# Fitting a small helical binder to a Uma2 family endonuclease

How can a small protein cover a surface where greasy side chains lie among acids and bases? Burying hydrocarbon is usually favorable, but a charge that loses its water needs a new partner. That was the problem posed by a site on a Uma2 family endonuclease from Chitinophagaceae. All structures and binding outcomes here were computed rather than measured.

The target sequence: MQSLELHKIYTPEEYFRIEEAGALRHEFINGNLIEMSGASRKHHKICKNLLRILESLLTEKGYEVFIENMKVKIEDENQYYYPDIFITKESETEENEYVQFQPELIAEVLSESTRAKDLVDKFIQYRKIKTLDYYLVVEPEKYLVLCNFKKDKEEWDMISYTEPEEIIALPKLNISISMKDIYKK

The starting minibinder, 71 residues long: MTKEELKEKFAKSYNKELQEAIDKVEELRKQGLITDNAYQAMLKIVGERFPKYFDKKVDEYFKLLEELKKQ

This is the structural model for those sequences.
């Protein structure tokens, strides 16, 4: 049961000091620190597959691929997240060693601890990133990838991929990703 | 406390979380921020994740209570 009684609200500076000093990573959401849990082997394997896929497809197109331990800030919202994987154009990559602001794709690999509320809350916040074109949610326990994509200026749509033979089309990045490649053991 | 009594206690809190998630998906739809297709898909995912998370947390907390009894 989560404690809802008393929370200390942290400033961004306090958050960064805690992150520098601690062994554990936290997401920073409206002044709250949310401790991140460890990853399963399946979660880890899918993240490695996604890194390999995205680097092979996008590095020569001028993108940088980031994995765990790199933060994304939602500007004007005082929120910091650690997406499992995200990409940013090299020309838009920030010099900050720890934070990026302009992802074009974010991918999250689900864990056993992911709550229904967490999925919705992350979508609400990530869609506020003006550069973001794609938000992928990947289920490690079965073939399931949810591709959230911006249909219009503010309106988002979703395509579910459930079969190993399916190809995830990402036309704004001019790439496609095989479901089999994501789930390759 | 029995496992069933623990389930009852957790159900109230988790039903609130489920309803909050549903309300947020409804608000996204109302504001024109998601398509009807995305709305239906989001409701489906919210419904699928709730039972798994709930059962896991009940089991974890029950195990903690049992360990504390041994001390």
């Amino acid at each position: 049961m989560q404690s809802l009684e008393l929370h200390k609200i942290y400033t961004p500076e306090e958050y960064f000091r805690i992150e520098e000093a601690g062994a554990l990573r936290h997401e920073f959401i409206n002044g709250n620190l949310i401790e991140m849990s460890g990853a399963s082997r399946k979660h880890h394997k899918i993240c490695k597959n996604l890194l390999r896929i995205l680097e092979s497809l996008l590095t020569e197109k001028g993108y940088e691929v980031f994995i765990e331990n790199m933060k994304v800030k939602i500007e004007d919202e005082n929120q910091y997240y650690y997406p499992d994987i995200f990409i940013t154009k090299e020309s838009e990559t920030e010099e900050n060693e720890y934070v990026q602001f302009q992802p074009e794709l974010i991918a999250e690999v689900l864990s056993e601890s992911t709550r229904a509320k967490d999925l919705v809350d992350k979508f609400i916040q990530y869609r506020k990133i003006k550069t973001l074109d794609y938000y992928l949610v990947v289920e490690p326990e079965k073939y399931l990838v949810l591709c959230n994509f911006k249909k219009d200026k503010e309106e988002w749509d979703m395509i579910s991929y459930t079969e190993p033979e399916e190809i995830i089309a990402l036309p704004k990045l001019n790439i496609s990703i095989s479901m089999k490649d994501i789930y390759k053991k | 406390m029995t496992k069933e009594e623990l389930k009852e206690k957790f159900a109230k809190s988790y039903n609130k979380e489920l309803q909050e998630a549903i309300d947020k998906v409804e608000e996204l739809r109302k504001q024109g921020l998601i398509t009807d297709n995305a709305y239906q898909a989001m409701l489906k995912i919210v419904g699928e994740r709730f039972p798994k998370y709930f059962d896991k947390k009940v089991d974890e907390y029950f195990k903690l209570l049992e360990e504390l009894k041994k001390q």

The binder met the target with two helices and the loop between them. A script chose the substitutions, making each new design from the best so far, which we will call the parent.

## 1. Lysine 16 to glutamine, lysine 56 to tyrosine

Lys16, in the binder's first helix, had no lasting contact with the target. Lys56, in the second, lay against target Glu112 and formed a salt bridge with it. With both substitutions introduced, predicted affinity rose, and this design became the parent.

Gln16 also stayed free, while Tyr56 rested on target Glu112 and Ser113, and binder Lys52 gained a salt bridge to target Glu139. The broad ring may have covered this target loop better than lysine, although neither substitution was tested alone.

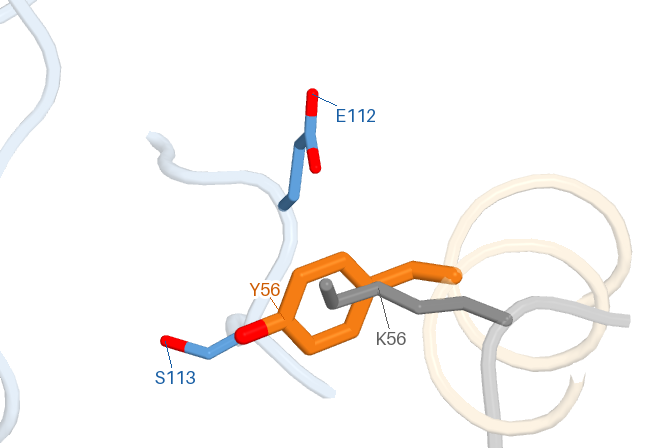
Lysine 56 to tyrosine beside target Glu112 and Ser113, with the old side chain gray, the new one orange and target residues blue. The close-ups each come from a single predicted structure, whose polar contacts are dashed; the text follows the consensus of the predictions, so the two can differ.

## 2. Glutamate 48 to leucine, tyrosine 56 to proline

In the binder's second helix, Glu48 grazed target Lys142, and Tyr56 covered target Glu112 and Ser113. So, this design versus the parent: it was predicted to bind far more weakly, and was dropped.

Neither new residue held a contact. Binder Arg49 also lost target Leu110, and binder Tyr53 lost target Arg115. Proline lacks the amide hydrogen that a helix uses, so it may have disturbed its neighbors besides removing the aromatic ring.

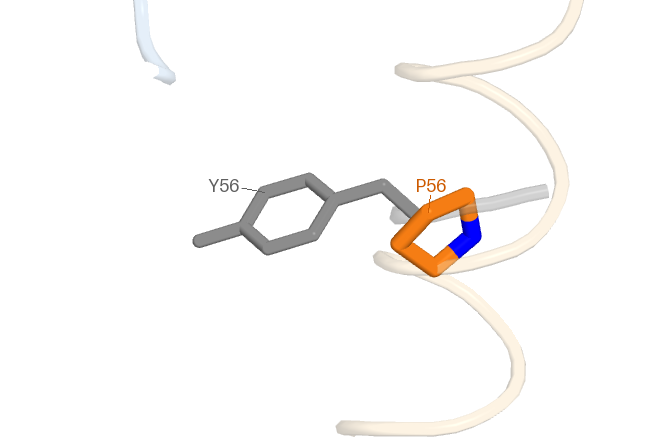
Tyrosine 56 to proline, with the parent laid onto the new pose.

## 3. Threonine 35 to asparagine, arginine 49 to tryptophan

The binder's loop residue Thr35 hydrogen-bonded to target Asp157 and, backbone to backbone, to Trp156. Arg49, in the second helix, lay along target Leu110, Ala116 and Leu119, bonded to the Ser111 backbone and paired with Glu139. It would seem that these substitutions left predicted affinity much lower, so the parent stayed.

Asn35 kept threonine's contacts. Trp49 leaned on target Leu110 and Glu139 without the hydrogen bond or salt bridge. The likelier cause was therefore the loss of arginine, whose greasy stem and charged tip suited this mixed surface.

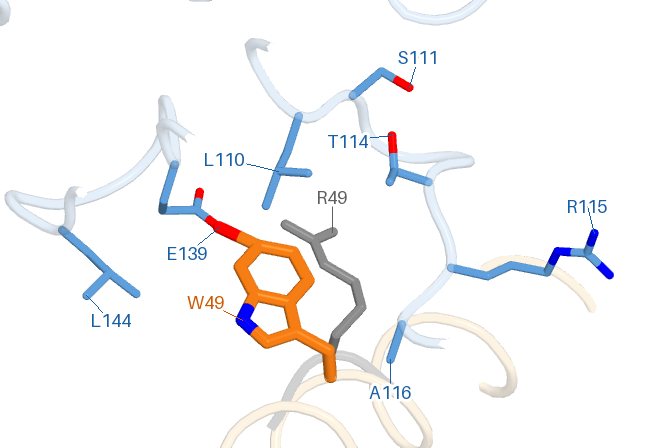
Arginine 49 to tryptophan among target residues including Leu110, Ser111, Ala116 and Glu139.

## 4. Isoleucine 34 to lysine, asparagine 37 to tyrosine

Ile34, in the binder's loop, sat against target Phe123. Asn37, early in the second helix, hydrogen-bonded to target Asp157 and the backbone of Met158. If these substitutions were introduced, the prediction ran, binding would weaken greatly. They were not kept.

No reliable placement of the binder emerged, so new contacts could not be read. Plausibly a charge was unwelcome against phenylalanine, or tyrosine was too large to reproduce asparagine's bonds.

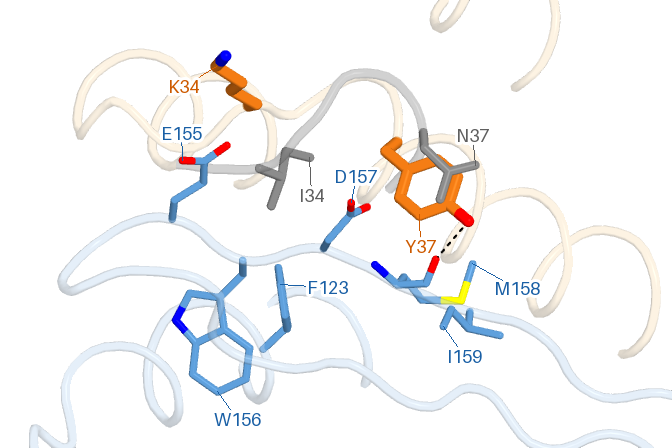
Isoleucine 34 to lysine and asparagine 37 to tyrosine, with target Phe123 and the stretch from Glu155 to Ile159.

## 5. Isoleucine 34 to arginine, tyrosine 56 to phenylalanine

In the parent, Ile34 touched target Phe123, and Tyr56 touched target Glu112 and Ser113. With this pair introduced, computed affinity fell steeply, and the parent was retained.

The bound arrangement was again uncertain. Phenylalanine removed only a hydroxyl, whereas arginine, like lysine before it, put a charge at a hydrophobic contact. That pointed to position 34 without proving it responsible.

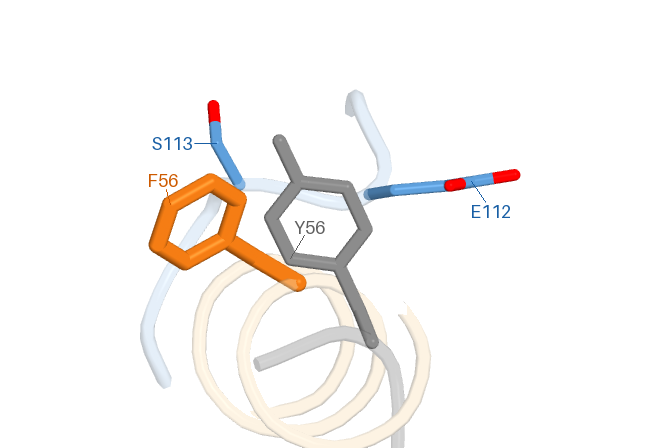
Tyrosine 56 to phenylalanine near target Glu112 and Ser113, with the variant laid onto the parent's pose.

## 6. Alanine 41 to glycine, glutamate 48 to aspartate

Along the binder's second helix, Ala41 rested on target Met158, and Glu48 just reached target Lys142. Set against the parent, this design was expected to bind about the same, and did not replace it.

Gly41 only brushed Met158, Asp48 had no regular partner, and binder Asn37 lost its hydrogen bond to target Asp157. Apparently these contacts could be loosened at little cost.

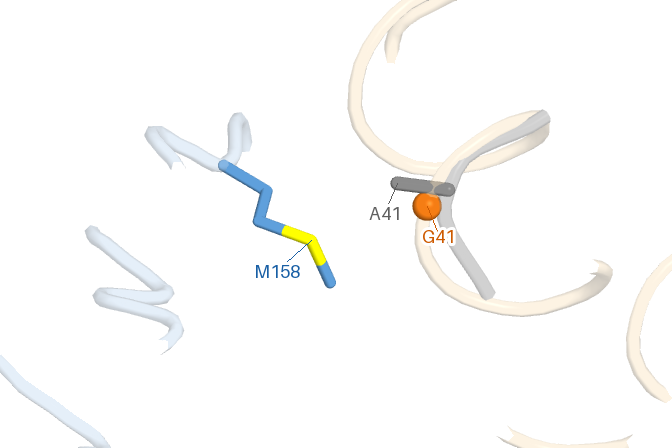
Alanine 41 to glycine beside target Met158, with the parent laid onto the new pose.

## 7. Glycine 32 to methionine, threonine 35 to tyrosine

Both positions lay in the binder's loop, where Gly32 skimmed target Glu154 and Glu155, and Thr35 held the target from Glu155 to Asp157. The substitutions appeared to leave modelled affinity far lower, and were discarded.

There was no trustworthy pose to inspect. Glycine permits turns that other residues resist, and tyrosine is much bulkier than the threonine or asparagine that had made the contacts at position 35. Either change might have distorted the loop.

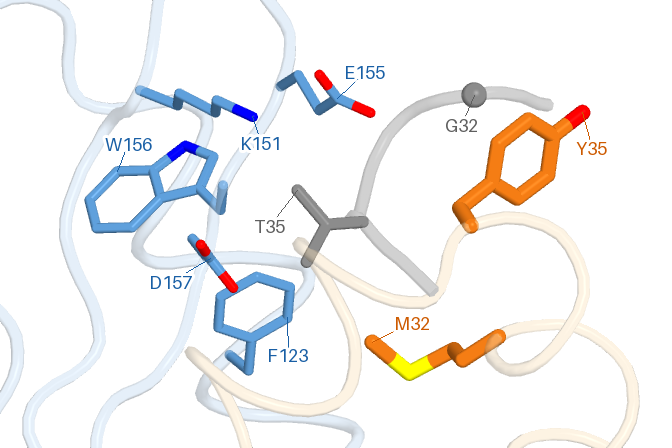
Threonine 35 to tyrosine and glycine 32 to methionine, laid onto the parent's pose near target Phe123, Glu155, Trp156 and Asp157.

## 8. Asparagine 37 to aspartate, tyrosine 53 to arginine

Binder Asn37 bonded to target Asp157 and Met158. Farther along the same helix, Tyr53 lay on target Ser113 and Arg115. If both were replaced in this way, binding was predicted to weaken sharply, so the parent stood.

The binder could not be placed with confidence. Repulsion was a reasonable guess, since the parent's pose would have put an acid beside Asp157 and a base beside Arg115.

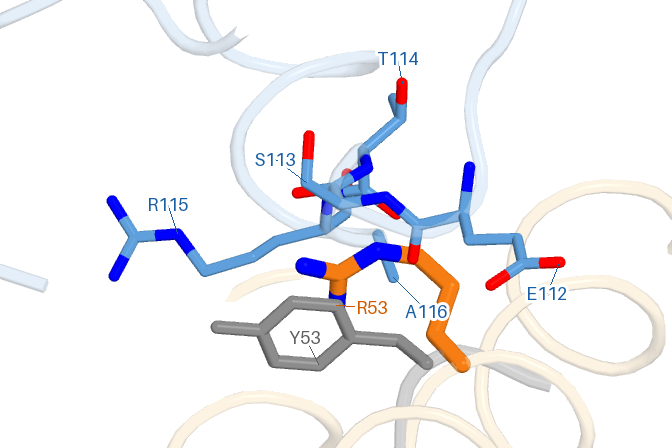
Tyrosine 53 to arginine, laid onto the parent's pose beside target Glu112 through Ala116.

## 9. Alanine 21 to tyrosine, lysine 24 to arginine

In the binder's first helix, Ala21 lightly touched target Ala116, Lys117 and Val120. Its neighbor Lys24 lay across target Val120 and Ile124 and paired with Asp121, close to the like charge of Lys117. With the two larger residues introduced, predicted affinity fell, and the parent remained.

Tyr21 pressed more fully on alanine's partners. Arg24 kept the salt bridge but lost the hydrophobic contacts, and binder Arg49 came off target Ala116. The added bulk may have cost more in existing contacts than it supplied.

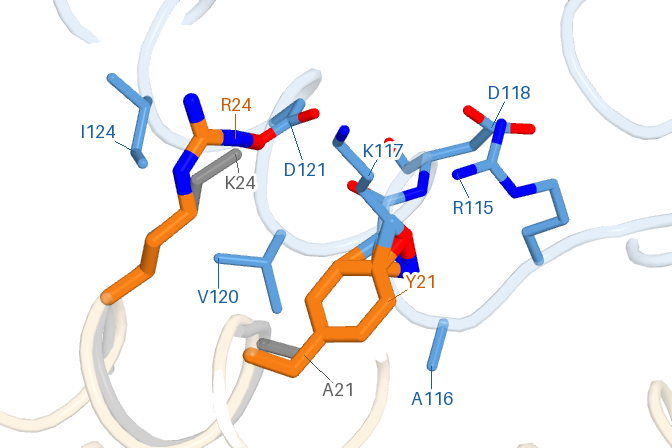
Lysine 24 to arginine and alanine 21 to tyrosine, facing target residues including Ala116, Lys117, Val120, Asp121 and Ile124.

## 10. Isoleucine 34 to leucine, tyrosine 56 to arginine

These binder positions faced target Phe123 and the target's Glu112 and Ser113, respectively. So, the variant versus the parent: it bound far more weakly in the prediction, and was set aside.

Both new residues kept the old partners, although binder Lys52 lost its salt bridge to target Glu139. The contacts did not explain so large a drop. Isoleucine's exact shape or tyrosine's ring may have mattered.

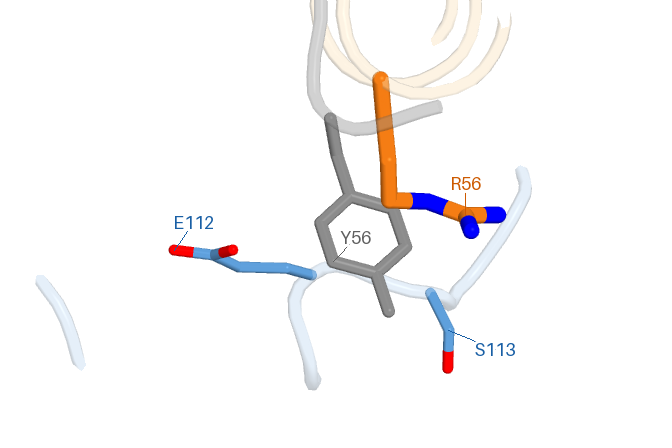
Tyrosine 56 to arginine beside target Glu112 and Ser113.

## 11. Glutamate 17 to glutamine, methionine 42 to glutamine

Glu17, in the binder's first helix, paired with target Arg115 and touched Lys117. Met42, in the second, nestled against target Phe123 and Met158. The two glutamines, it seemed, left computed affinity much lower, and neither was carried forward.

The binder shifted. Gln17 hydrogen-bonded to target Glu20, and Gln42 scarcely reached target Phe123 and Asn148. A salt bridge and a hydrophobic contact had been given up together, and either loss could have been responsible.

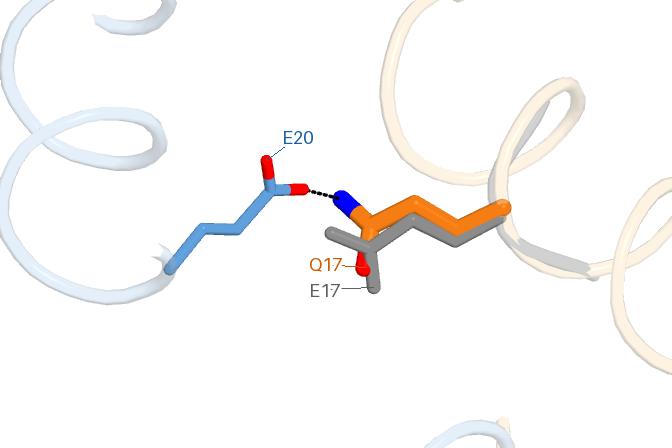
Glutamate 17 to glutamine with target Glu20, the parent laid onto the new pose.

## 12. Isoleucine 45 to alanine, phenylalanine 50 to glutamine

In the binder's second helix, Ile45 sat on target Leu146, while Phe50 hardly met target Ala116. If these substitutions were made, binding was expected to improve, and this design became the parent.

The binder settled into a shifted pose. Ala45 only grazed target Leu119 and Leu146, but Gln50 lay against Ala116 and hydrogen-bonded to its backbone. Binder Arg49 exchanged target Leu110 for Thr114 and Arg115, and binder Tyr61 reached target Pro12. Perhaps the smaller residue allowed the move while glutamine secured it, but their contributions were not separated.

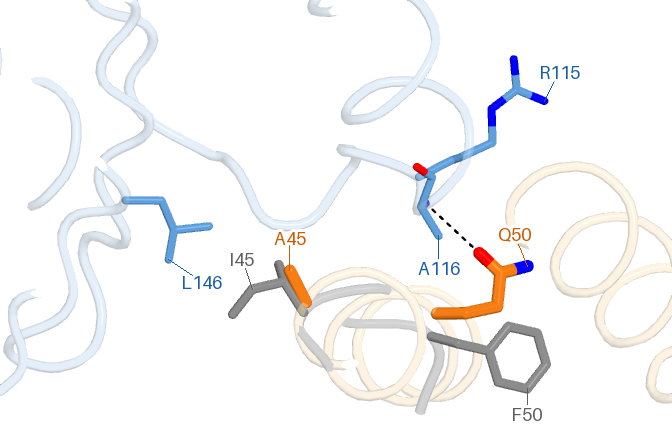
Isoleucine 45 to alanine and phenylalanine 50 to glutamine near target Arg115, Ala116 and Leu146, with the previous parent laid onto the new pose.

## 13. Lysine 24 to aspartate, leucine 33 to glutamate

Binder Lys24 still touched target Val120 and Ile124 and paired with Asp121. Leu33, in the binder's loop, leaned on target Arg127 and shared a backbone hydrogen bond with Trp156. With both acids introduced, predicted affinity held roughly steady, and the parent was kept.

In an altered pose, Asp24 paired with target Lys117 but sat near the like charge of Asp121. Glu33 kept leucine's contacts and added a salt bridge to Arg127. These gains may have been offset as binder Tyr61 and Leu68 left target Pro12 and Ile9.

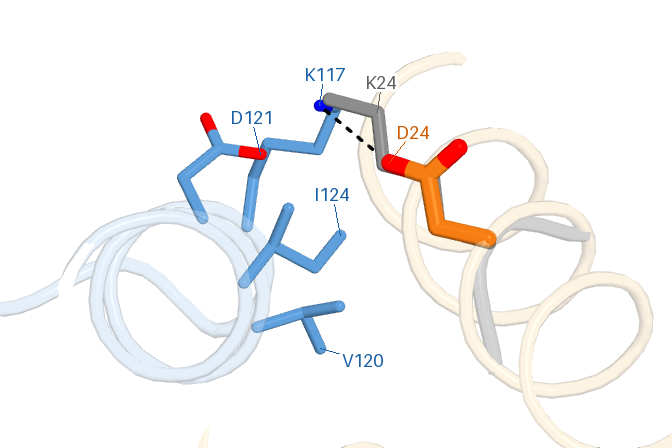
Lysine 24 to aspartate among target Lys117, Val120, Asp121 and Ile124.

## 14. Leucine 28 to phenylalanine, tyrosine 61 to lysine

Leu28, in the binder's first helix, fitted against target Phe123 and Ile124, and Tyr61, in the second, against target Pro12. Compared with the parent, this design was predicted to bind more weakly, and was not adopted.

Phe28 kept leucine's partners and added target Arg127. Lys61 found no stable contact, and binder Leu68 lost target Ile9. Releasing this end of the helix may have been the cost, though crowding by Phe28 could not be excluded.

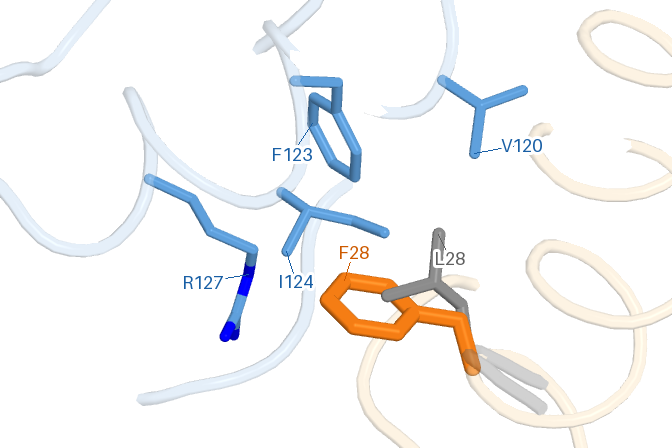
Leucine 28 to phenylalanine beside target Val120, Phe123, Ile124 and Arg127.

## 15. Leucine 33 to lysine, tyrosine 53 to leucine

Binder Leu33 met target Arg127 and Trp156, while binder Tyr53 spread over target Ser113, Thr114 and Arg115. It would seem that this pair left predicted affinity far lower, so the parent was unchanged.

Lys33 kept the backbone bond and paired with target Glu154, but brought its positive charge close to Arg127. Leu53 made no lasting contact, binder Gln50 lost its hydrogen bond, and the contacts with target Pro12 and Ile9 disappeared. Both repulsion and the missing ring may have contributed.

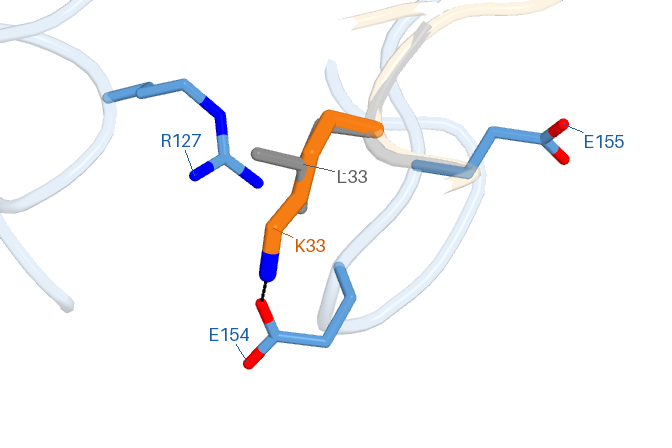
Leucine 33 to lysine beside target Arg127, Glu154 and Glu155.

## What this target wanted from a binder

The best was design 12, predicted to bind far better than the starting binder, with a confidently modelled interface. It carried lysine 16 to glutamine, isoleucine 45 to alanine, phenylalanine 50 to glutamine and lysine 56 to tyrosine.

Its sequence: MTKEELKEKFAKSYNQELQEAIDKVEELRKQGLITDNAYQAMLKAVGERQPKYFDYKVDEYFKLLEELKKQ

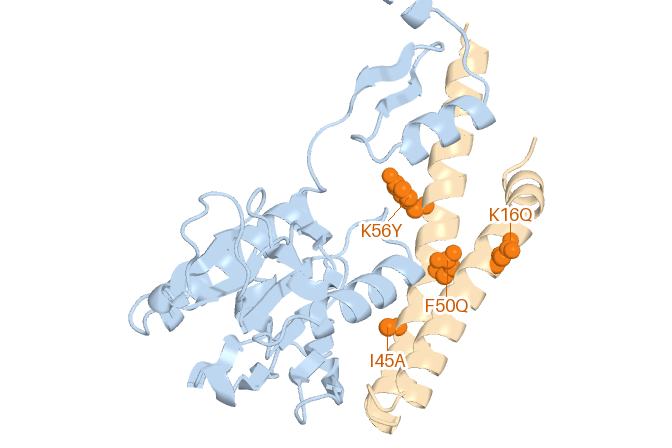
The final complex, with the target pale blue, the binder pale orange and side chains that differ from the start as orange spheres.

Because substitutions came in pairs, preferences at single positions remained inferences. The predictions favored a hydrophobic cluster of binder Leu28, Ile34 and Met42 around target Phe123. Beside it, they favored compact, neutral polar residues, Thr35 and Asn37, bonding to the target strand from Trp156 to Met158.

Along the target stretch from Ser111 to Ala116, they favored binder Arg49, which also paired with target Glu139, and tyrosines at binder positions 53 and 56. A small residue at 45 together with glutamine at 50 was preferred, in a pose that brought binder Tyr61 to target Pro12. Binder positions 41 and 48 tolerated shortening, and 24 and 33 jointly tolerated acids.

The predictions went against designs that put a charge or even leucine at binder position 34, a polar residue at 42, bulk at 32, 35 or 37, or proline in the second helix. Like charges facing target Asp157, Arg115 or Arg127 also accompanied large predicted losses. Larger side chains and added contacts were no guarantee of tighter predicted binding, which seemed to depend on how the whole binder sat against the target.